Engineer: The target is the bacterial NinB protein: MAEKRRFVIRSREIAERAAEFVRGLPIRERPLEVVVRPHKSKRSLEQNAYYWQLIGEIADFMGDDKRSVSLEMKARFLEPVKIVRLSDGSQAAIYPSTADMTVKELAAFCEMIEAFAIRELGFVRMVA

The starting minibinder is: QSPEELAREIRDNEQKEVLRLFAKDAIDNPREFGLNLEDVESLQVILDMIEENPFDDVMAYLKETNPSLAELYEARKEEFYRQIR

Structure prediction before any mutation:
Amino acid sequence: MAEKRRFVIRSREIAERAAEFVRGLPIRERPLEVVVRPHKSKRSLEQNAYYWQLIGEIADFMGDDKRSVSLEMKARFLEPVKIVRLSDGSQAAIYPSTADMTVKELAAFCEMIEAFAIRELGFVRMVA
Amino acid sequence: QSPEELAREIRDNEQKEVLRLFAKDAIDNPREFGLNLEDVESLQVILDMIEENPFDDVMAYLKETNPSLAELYEARKEEFYRQIR
């Protein structure tokens, strides 16, 4: 039974332990895979789900596509992470992916979106 | 969870990773991929959708809304599969 081994690299000490573990892996006919990717905590996943729920509610209220609403909110409230040049000489702004934002950043973004929707769009949230 | 369901989940995750690699590379190098503004916007939406949706749903959306970009992905995807093996 294969178990996944996870190291959350919060320090050099843990990084060194992960490297030592990988160094000691057996070479087998069925090769092992080593995956390194940004850590996503349970809180981060919960906040991202909330973001899409909020965007979906606003989109339904407006009768619009939620993905278009999401991009519009990014353009309204976020700073571009970079500007890229296109073949025709024009520029495109690249905004942060919600998956790459910290929990705190995404929560603040959600607050700005909700406040805007209430005040400018007349959006009404469900009462808890 | 059946072995078949697990295999489909693993395949789904692999397909998403390949699309994510393509999208990030294309956004970083839009002139090299011949992208216009609509393409760059589509890729930003795709990067968000990958995290919440099955691959087939993300690709269906892309094929419907930006079919030429979907074709570009299909033409270039093997390059990115080689990166993750």
């Amino acid at each position: 039974m294969a178990e996944k081994r996870r190291f959350v690299i919060r320090s050099r000490e843990i990084a060194e332990r992960a490297a030592e573990f990988v160094r000691g892996l057996p070479i087998r006919e069925r090769p092992l895979e080593v995956v390194v990717r940004p850590h996503k905590s349970k809180r981060s996943l919960e906040q991202n789900a909330y973001y899409w729920q909020l965007i979906g509610e606003i989109a339904d209220f407006m009768g619009d596509d939620k993905r278009s609403v999401s991009l519009e909110m990014k353009a309204r409230f976020l700073e571009p992470v970079k500007i890229v040049r296109l073949s025709d000489g024009s520029q495109a702004a690249i905004y942060p992916s919600t998956a790459d934002m910290t929990v705190k950043e995404l929560a603040a973004f959600c607050e700005m979106i909700e406040a805007f929707a209430i005040r400018e769009l007349g959006f009404v949230r469900m009462v808890a | 969870q059946s072995p078949e369901e697990l295999a489909r989940e693993i395949r789904d995750n692999e397909q998403k990773e390949v699309l994510r690699l393509f999208a990030k590379d294309a956004i970083d190098n839009p002139r090299e991929f011949g992208l216009n503004l609509e393409d760059v916007e589509s890729l930003q939406v795709i990067l968000d959708m990958i995290e919440e949706n099955p691959f087939d749903d993300v690709m269906a959306y892309l094929k419907e809304t930006n079919p030429s970009l979907a074709e570009l992905y299909e033409a270039r995807k093997e390059e990115f599969y080689r990166q993750i093996r």

Analyst: Every structure and outcome here is predicted, and none is measured.

Engineer: Does the binder mutant M49K+Q83A hold the target more tightly?

Analyst: Seemingly not; its predicted grip stays similar, so the starting design remains the reference. In the binder's second helix, Met49 rests against target Arg67, whereas lysine leans on target Trp52. Binder Glu38 picks up a salt bridge to Arg67, perhaps compensating. Position 83 has no lasting contact either way.

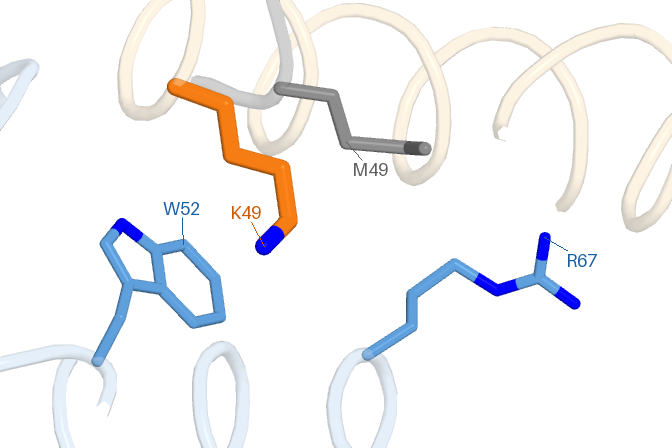
M49K beside target Trp52 and Arg67, with the old side chain gray, the new one orange and target residues blue. Dashes in these pictures mark polar contacts in a single prediction; the discussion ignores those that don't recur across predictions.

Engineer: Gain, loss or no change from L37V+Y61W?

Analyst: Essentially no predicted change, and neither swap is kept. The shorter Val37 trades target Ala92 for Leu86, another nonpolar strand residue. In the binder's third helix, Trp61 lies against target Arg67, as tyrosine does.

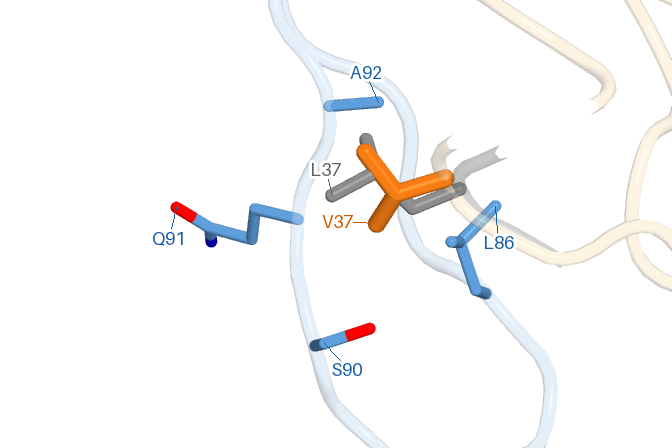
L37V with target Leu86 and Ala92.

Engineer: Does L47H hurt or help binding?

Analyst: It hurts badly in the prediction and is dropped. Binder Leu47 only grazes target Ser97, yet histidine leaves the binder without a reliable placement. That slight contact doesn't explain the loss.

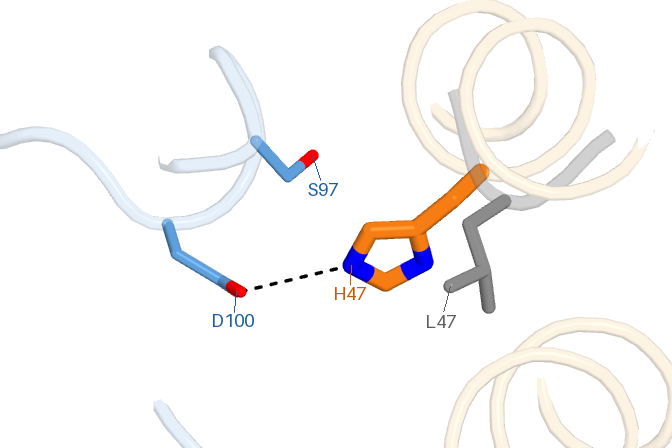
L47H near target Ser97 and Asp100.

Engineer: E51Y+Y61D: keep or toss?

Analyst: Keep; predicted binding improves, making this the reference. Binder Tyr51 gives up glutamate's salt bridge to target Lys40 but lies against that lysine and Ala99. Binder Asp61 replaces ring packing with a salt bridge to target Arg67. A ring suits lysine's long stem and an acid complements arginine, so either swap could be responsible.

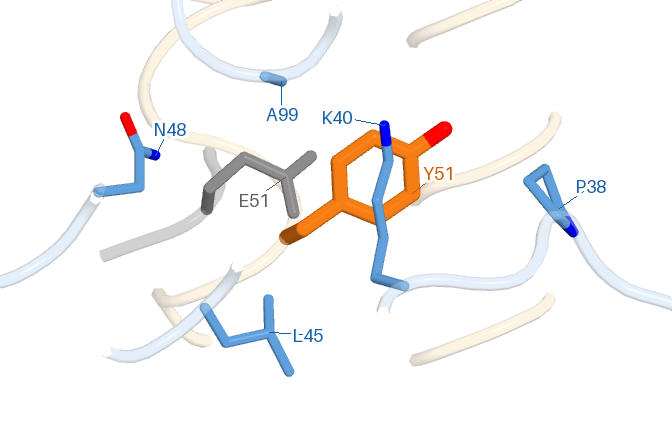
E51Y with target Lys40 and Ala99.

Engineer: Would L47F strengthen the grip?

Analyst: No, the modelled grip weakens sharply, and leucine stays. Binder Leu47 now hydrogen-bonds to target Ser97 through its backbone, while the mutant finds no convincing bound position. Phenylalanine is also hydrophobic, so leucine's shape may matter.

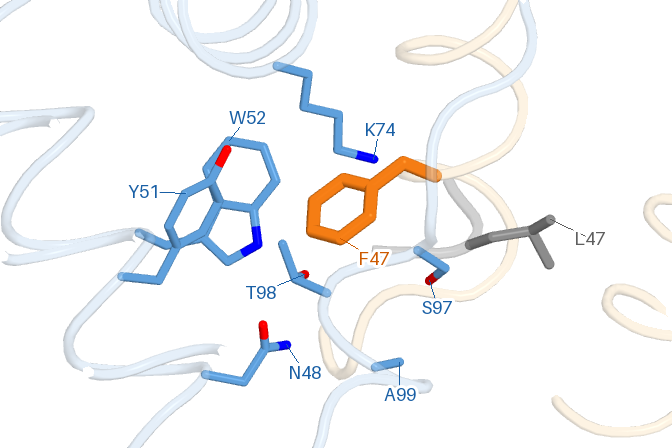
L47F overlaid on the earlier design's pose, near target Trp52, Ser97 and Thr98.

Engineer: Does L37Y+M49W hold on more tightly?

Analyst: Seemingly yes, by prediction, and it becomes the reference. Binder Tyr37 keeps leucine's contact with target Ala92 and adds Leu86. Where binder Met49 now meets target Trp52, tryptophan also reaches Lys66 and Arg67. Both rings plausibly cover more surface, though their contributions can't be separated.

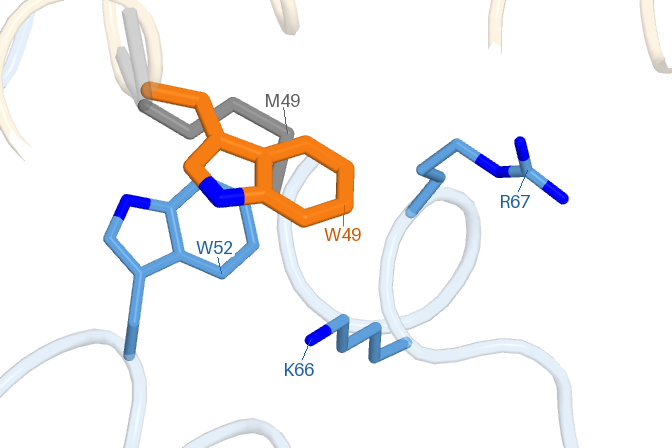
M49W with target Trp52, Lys66 and Arg67.

Engineer: Gain, loss or no change from I10A+E52R?

Analyst: A predicted loss, so the reference stands. Binder Arg52 still touches target Asn48 and Ala49 but lacks glutamate's hydrogen bond to Asn48. In the binder's first helix, Ala10 loses a faint contact with target Glu33. The missing bond is a plausible cause, but neither swap is isolated.

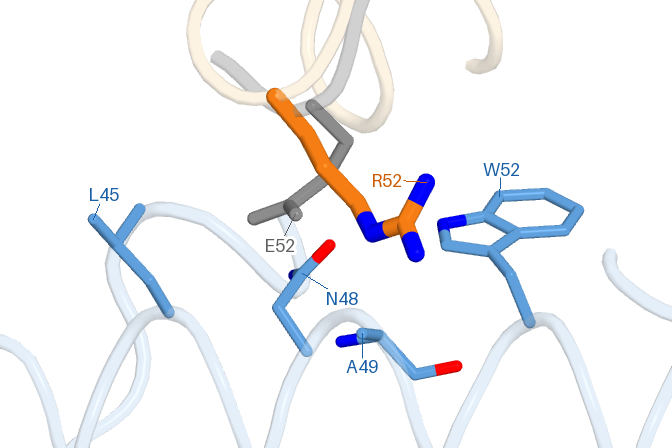
E52R beside target Asn48 and Ala49.

Engineer: Say whether R31A+Y51F hurts or helps.

Analyst: It hurts computed binding and is set aside. In the binder's loop, Arg31 lies along target Arg85 and Leu86, while alanine meets Ser87 instead. Binder Phe51 merely brushes target Lys40 and Leu45, losing tyrosine's packing with Lys40 and Ala99. Thinner contact at either site could account for it.

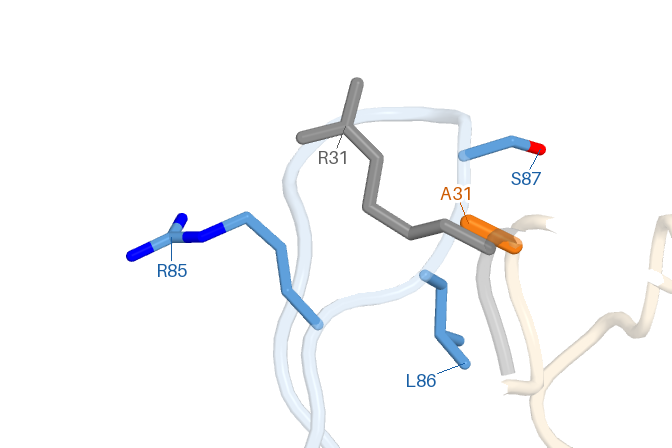
R31A with target Arg85, Leu86 and Ser87.

Engineer: R20M: keep or toss?

Analyst: Toss; predicted binding worsens. Arg20, in the binder's first helix, skims target Pro38, and methionine makes no stable contact. The salt bridge from binder Lys24 to target Asp100 also disappears, so the cost may be indirect.

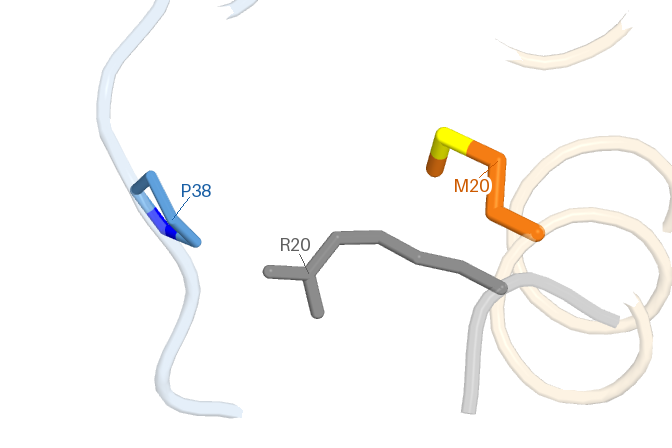
R20M near target Pro38.

Engineer: Would P30H+D48E strengthen the grip?

Analyst: No, it is expected to weaken greatly, and both swaps are discarded. Binder Pro30 nestles against target Val84 and Leu86. Binder Asp48 forms a salt bridge with target Lys74, hydrogen-bonds to Ser97 and the Thr98 backbone, and presses against Trp52. The mutant can't be placed with confidence. Glutamate's extra carbon might disrupt that network, though histidine may share the blame.

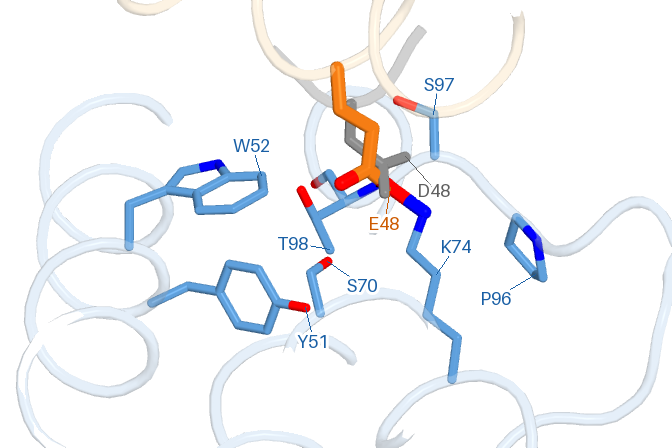
D48E among target Trp52, Lys74, Ser97 and Thr98.

Engineer: Does E9D+L47F hold the target more tightly?

Analyst: Seemingly not; the modelled grip loosens a great deal, and the reference stays. The shorter binder Asp9 loses glutamate's salt bridge to target Lys4. Binder Phe47 retains the backbone bond to target Ser97, but its earlier result alone makes it a likely contributor.

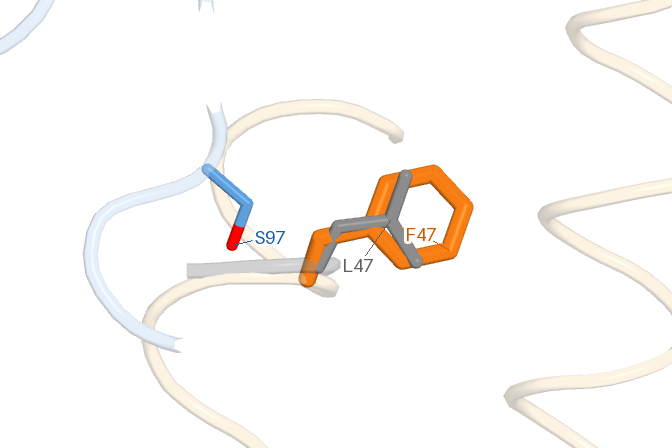
L47F beside target Ser97.

Engineer: Gain, loss or no change from E17R+Y37F?

Analyst: A large predicted loss, so neither carries forward. Binder Phe37 touches target Leu86 and Ala92 as tyrosine does, and position 17 has no persistent contact before or after. Binder Trp49 does come away from target Lys66 and Arg67, but the contacts don't reveal which swap causes that.

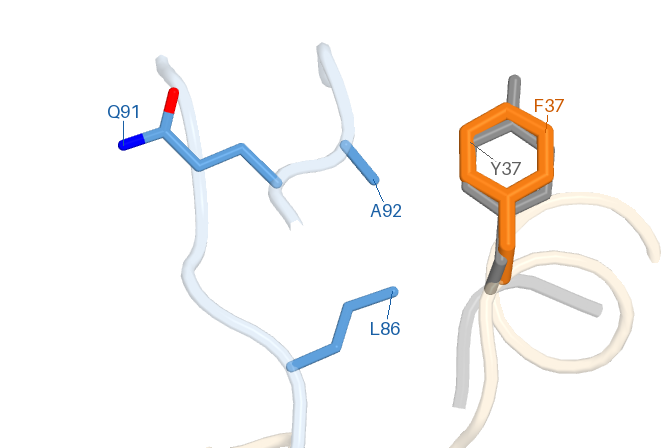
Y37F with target Leu86, Gln91 and Ala92.

Engineer: Does E52N hurt or help?

Analyst: It helps predicted binding and gives a new reference. Binder Asn52 keeps the hydrogen bond to target Asn48 and adds one to the backbone of target Leu45, while letting go of Ala49. Its amide can donate a hydrogen bond, unlike a charged glutamate, which probably suits this target helix.

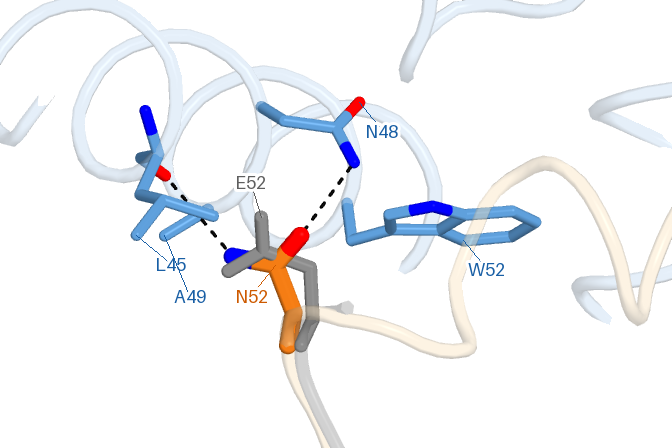
E52N with target Leu45, Asn48 and Ala49.

Engineer: Q44W+V45F: keep or toss?

Analyst: Toss; computed binding is far worse, with no dependable bound arrangement. Binder Gln44 hydrogen-bonds to the target backbone at Ala93 and Tyr95, and binder Val45 fits against target Arg67 and Leu71. Tryptophan can't reproduce the amide's bonding, and two adjacent rings may crowd the interface.

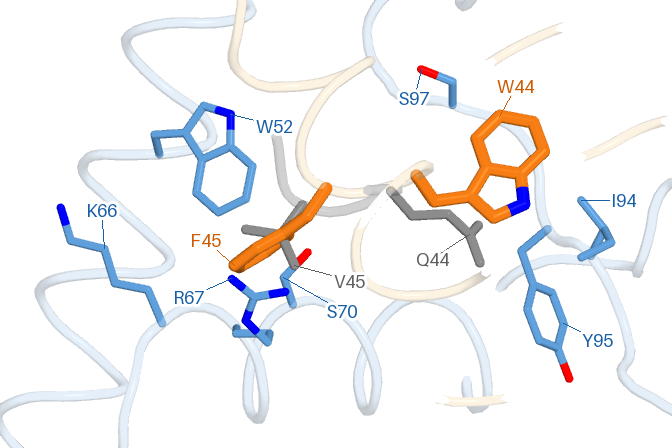
Q44W+V45F near target Arg67, Ile94 and Tyr95.

Engineer: Would L47Y+W49L strengthen the grip?

Analyst: No, it weakens the predicted grip and isn't kept. Binder Leu49 retains target Trp52 but lacks tryptophan's reach to Lys66 and Arg67. Binder Tyr47 leans on target Ser97 in place of the backbone hydrogen bond. Either change could matter.

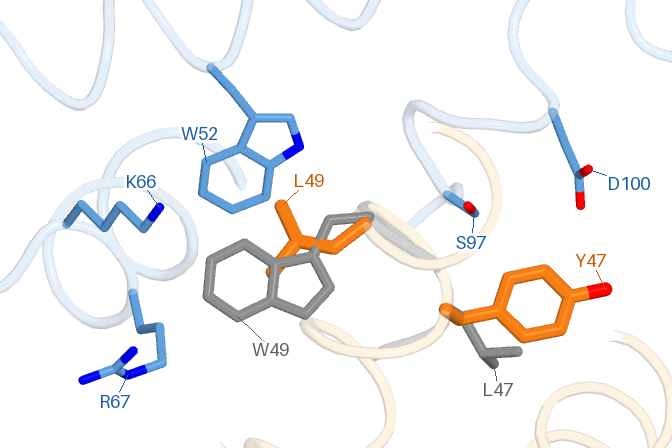
L47Y+W49L with target Trp52, Lys66, Arg67 and Ser97.

Engineer: Does P30T+Y51F hold on more tightly?

Analyst: Seemingly not; its computed grip loosens, leaving the reference unchanged. Binder Thr30 keeps proline's contacts with target Val84 and Leu86 and adds a hydrogen bond to the Arg85 backbone. Binder Phe51 meets target Leu45 and Ala99 as well as Lys40. These added contacts leave the loss unexplained.

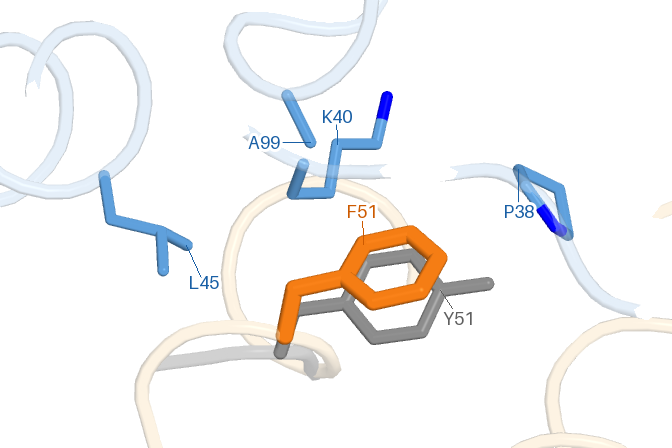
Y51F beside target Lys40, Leu45 and Ala99.

Engineer: Gain, loss or no change from E9A+D48S?

Analyst: A heavy predicted loss, and both are dropped. Binder Ser48 hydrogen-bonds to target Trp52 and Thr98 but forfeits aspartate's salt bridge to Lys74 and bond to Ser97. Binder Ala9 loses what is now only a glancing contact with target Lys4, so position 48 is the likelier cause, though it isn't isolated.

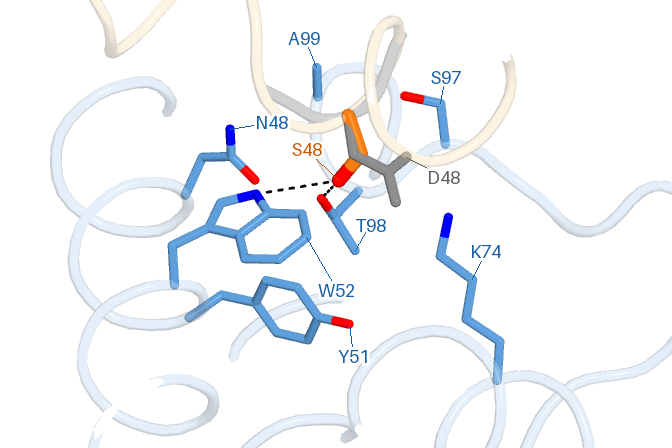
D48S among target Trp52, Lys74, Ser97 and Thr98.

Engineer: Say whether E17R+T65V hurts or helps.

Analyst: It hurts modelled binding, so the reference holds. Thr65, in the binder's third helix, rests on target Arg67, which valine hardly reaches. Binder Arg17 loses glutamate's faint touch on target Pro38. Both mutants carrying E17R fare worse, so the charge reversal may contribute.

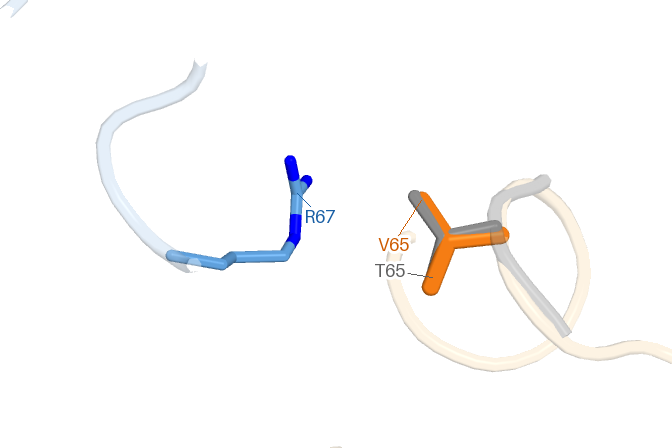
T65V beside target Arg67.

Engineer: Which design comes out best?

Analyst: The one carrying L37Y+M49W+E51Y+E52N+Y61D, predicted to bind far better than the start: QSPEELAREIRDNEQKEVLRLFAKDAIDNPREFGLNYEDVESLQVILDWIYNNPFDDVMADLKETNPSLAELYEARKEEFYRQIR

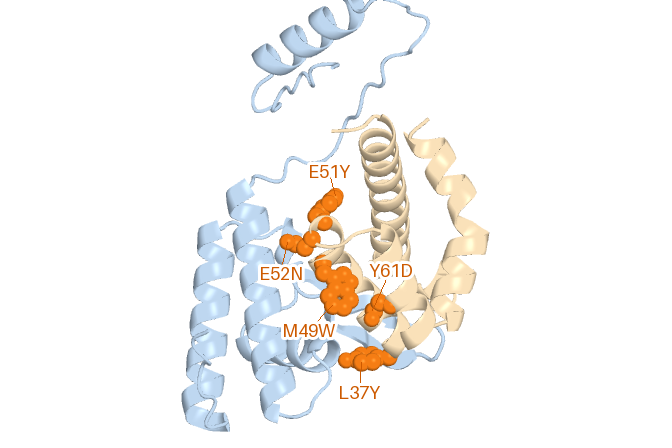
The final complex, with the target pale blue, the binder pale orange and side chains that differ from the start as orange spheres.

Engineer: What does this target want from a binder?

Analyst: The predictions favor an interface carried by the binder's second helix, with closely fitted polar groups. Gln44 bonds to the target's backbone, Asp48 pairs with target Lys74, and Asn52 bonds to target Leu45 and Asn48.

Around these they favor aromatic rings, though each arrives with a second swap: Tyr37 on target Leu86 and Ala92, Trp49 across target Trp52, Lys66 and Arg67, and Tyr51 along target Lys40. The binder's Pro30 and Arg31 cover the target strand from Val84 to Leu86, while its Lys24, Asp28 and Asp61 complement the charges of target Asp100, Lys82 and Arg67.

They argue against histidine or phenylalanine in place of binder Leu47, and methionine in place of Arg20, although those side chains hardly meet the target. With less certainty, because the swaps come in pairs, they also disfavor resizing binder Asp48, bulky rings at 44 and 45, arginine at 17 or 52, and removing the hydroxyl from Tyr37 or Tyr51.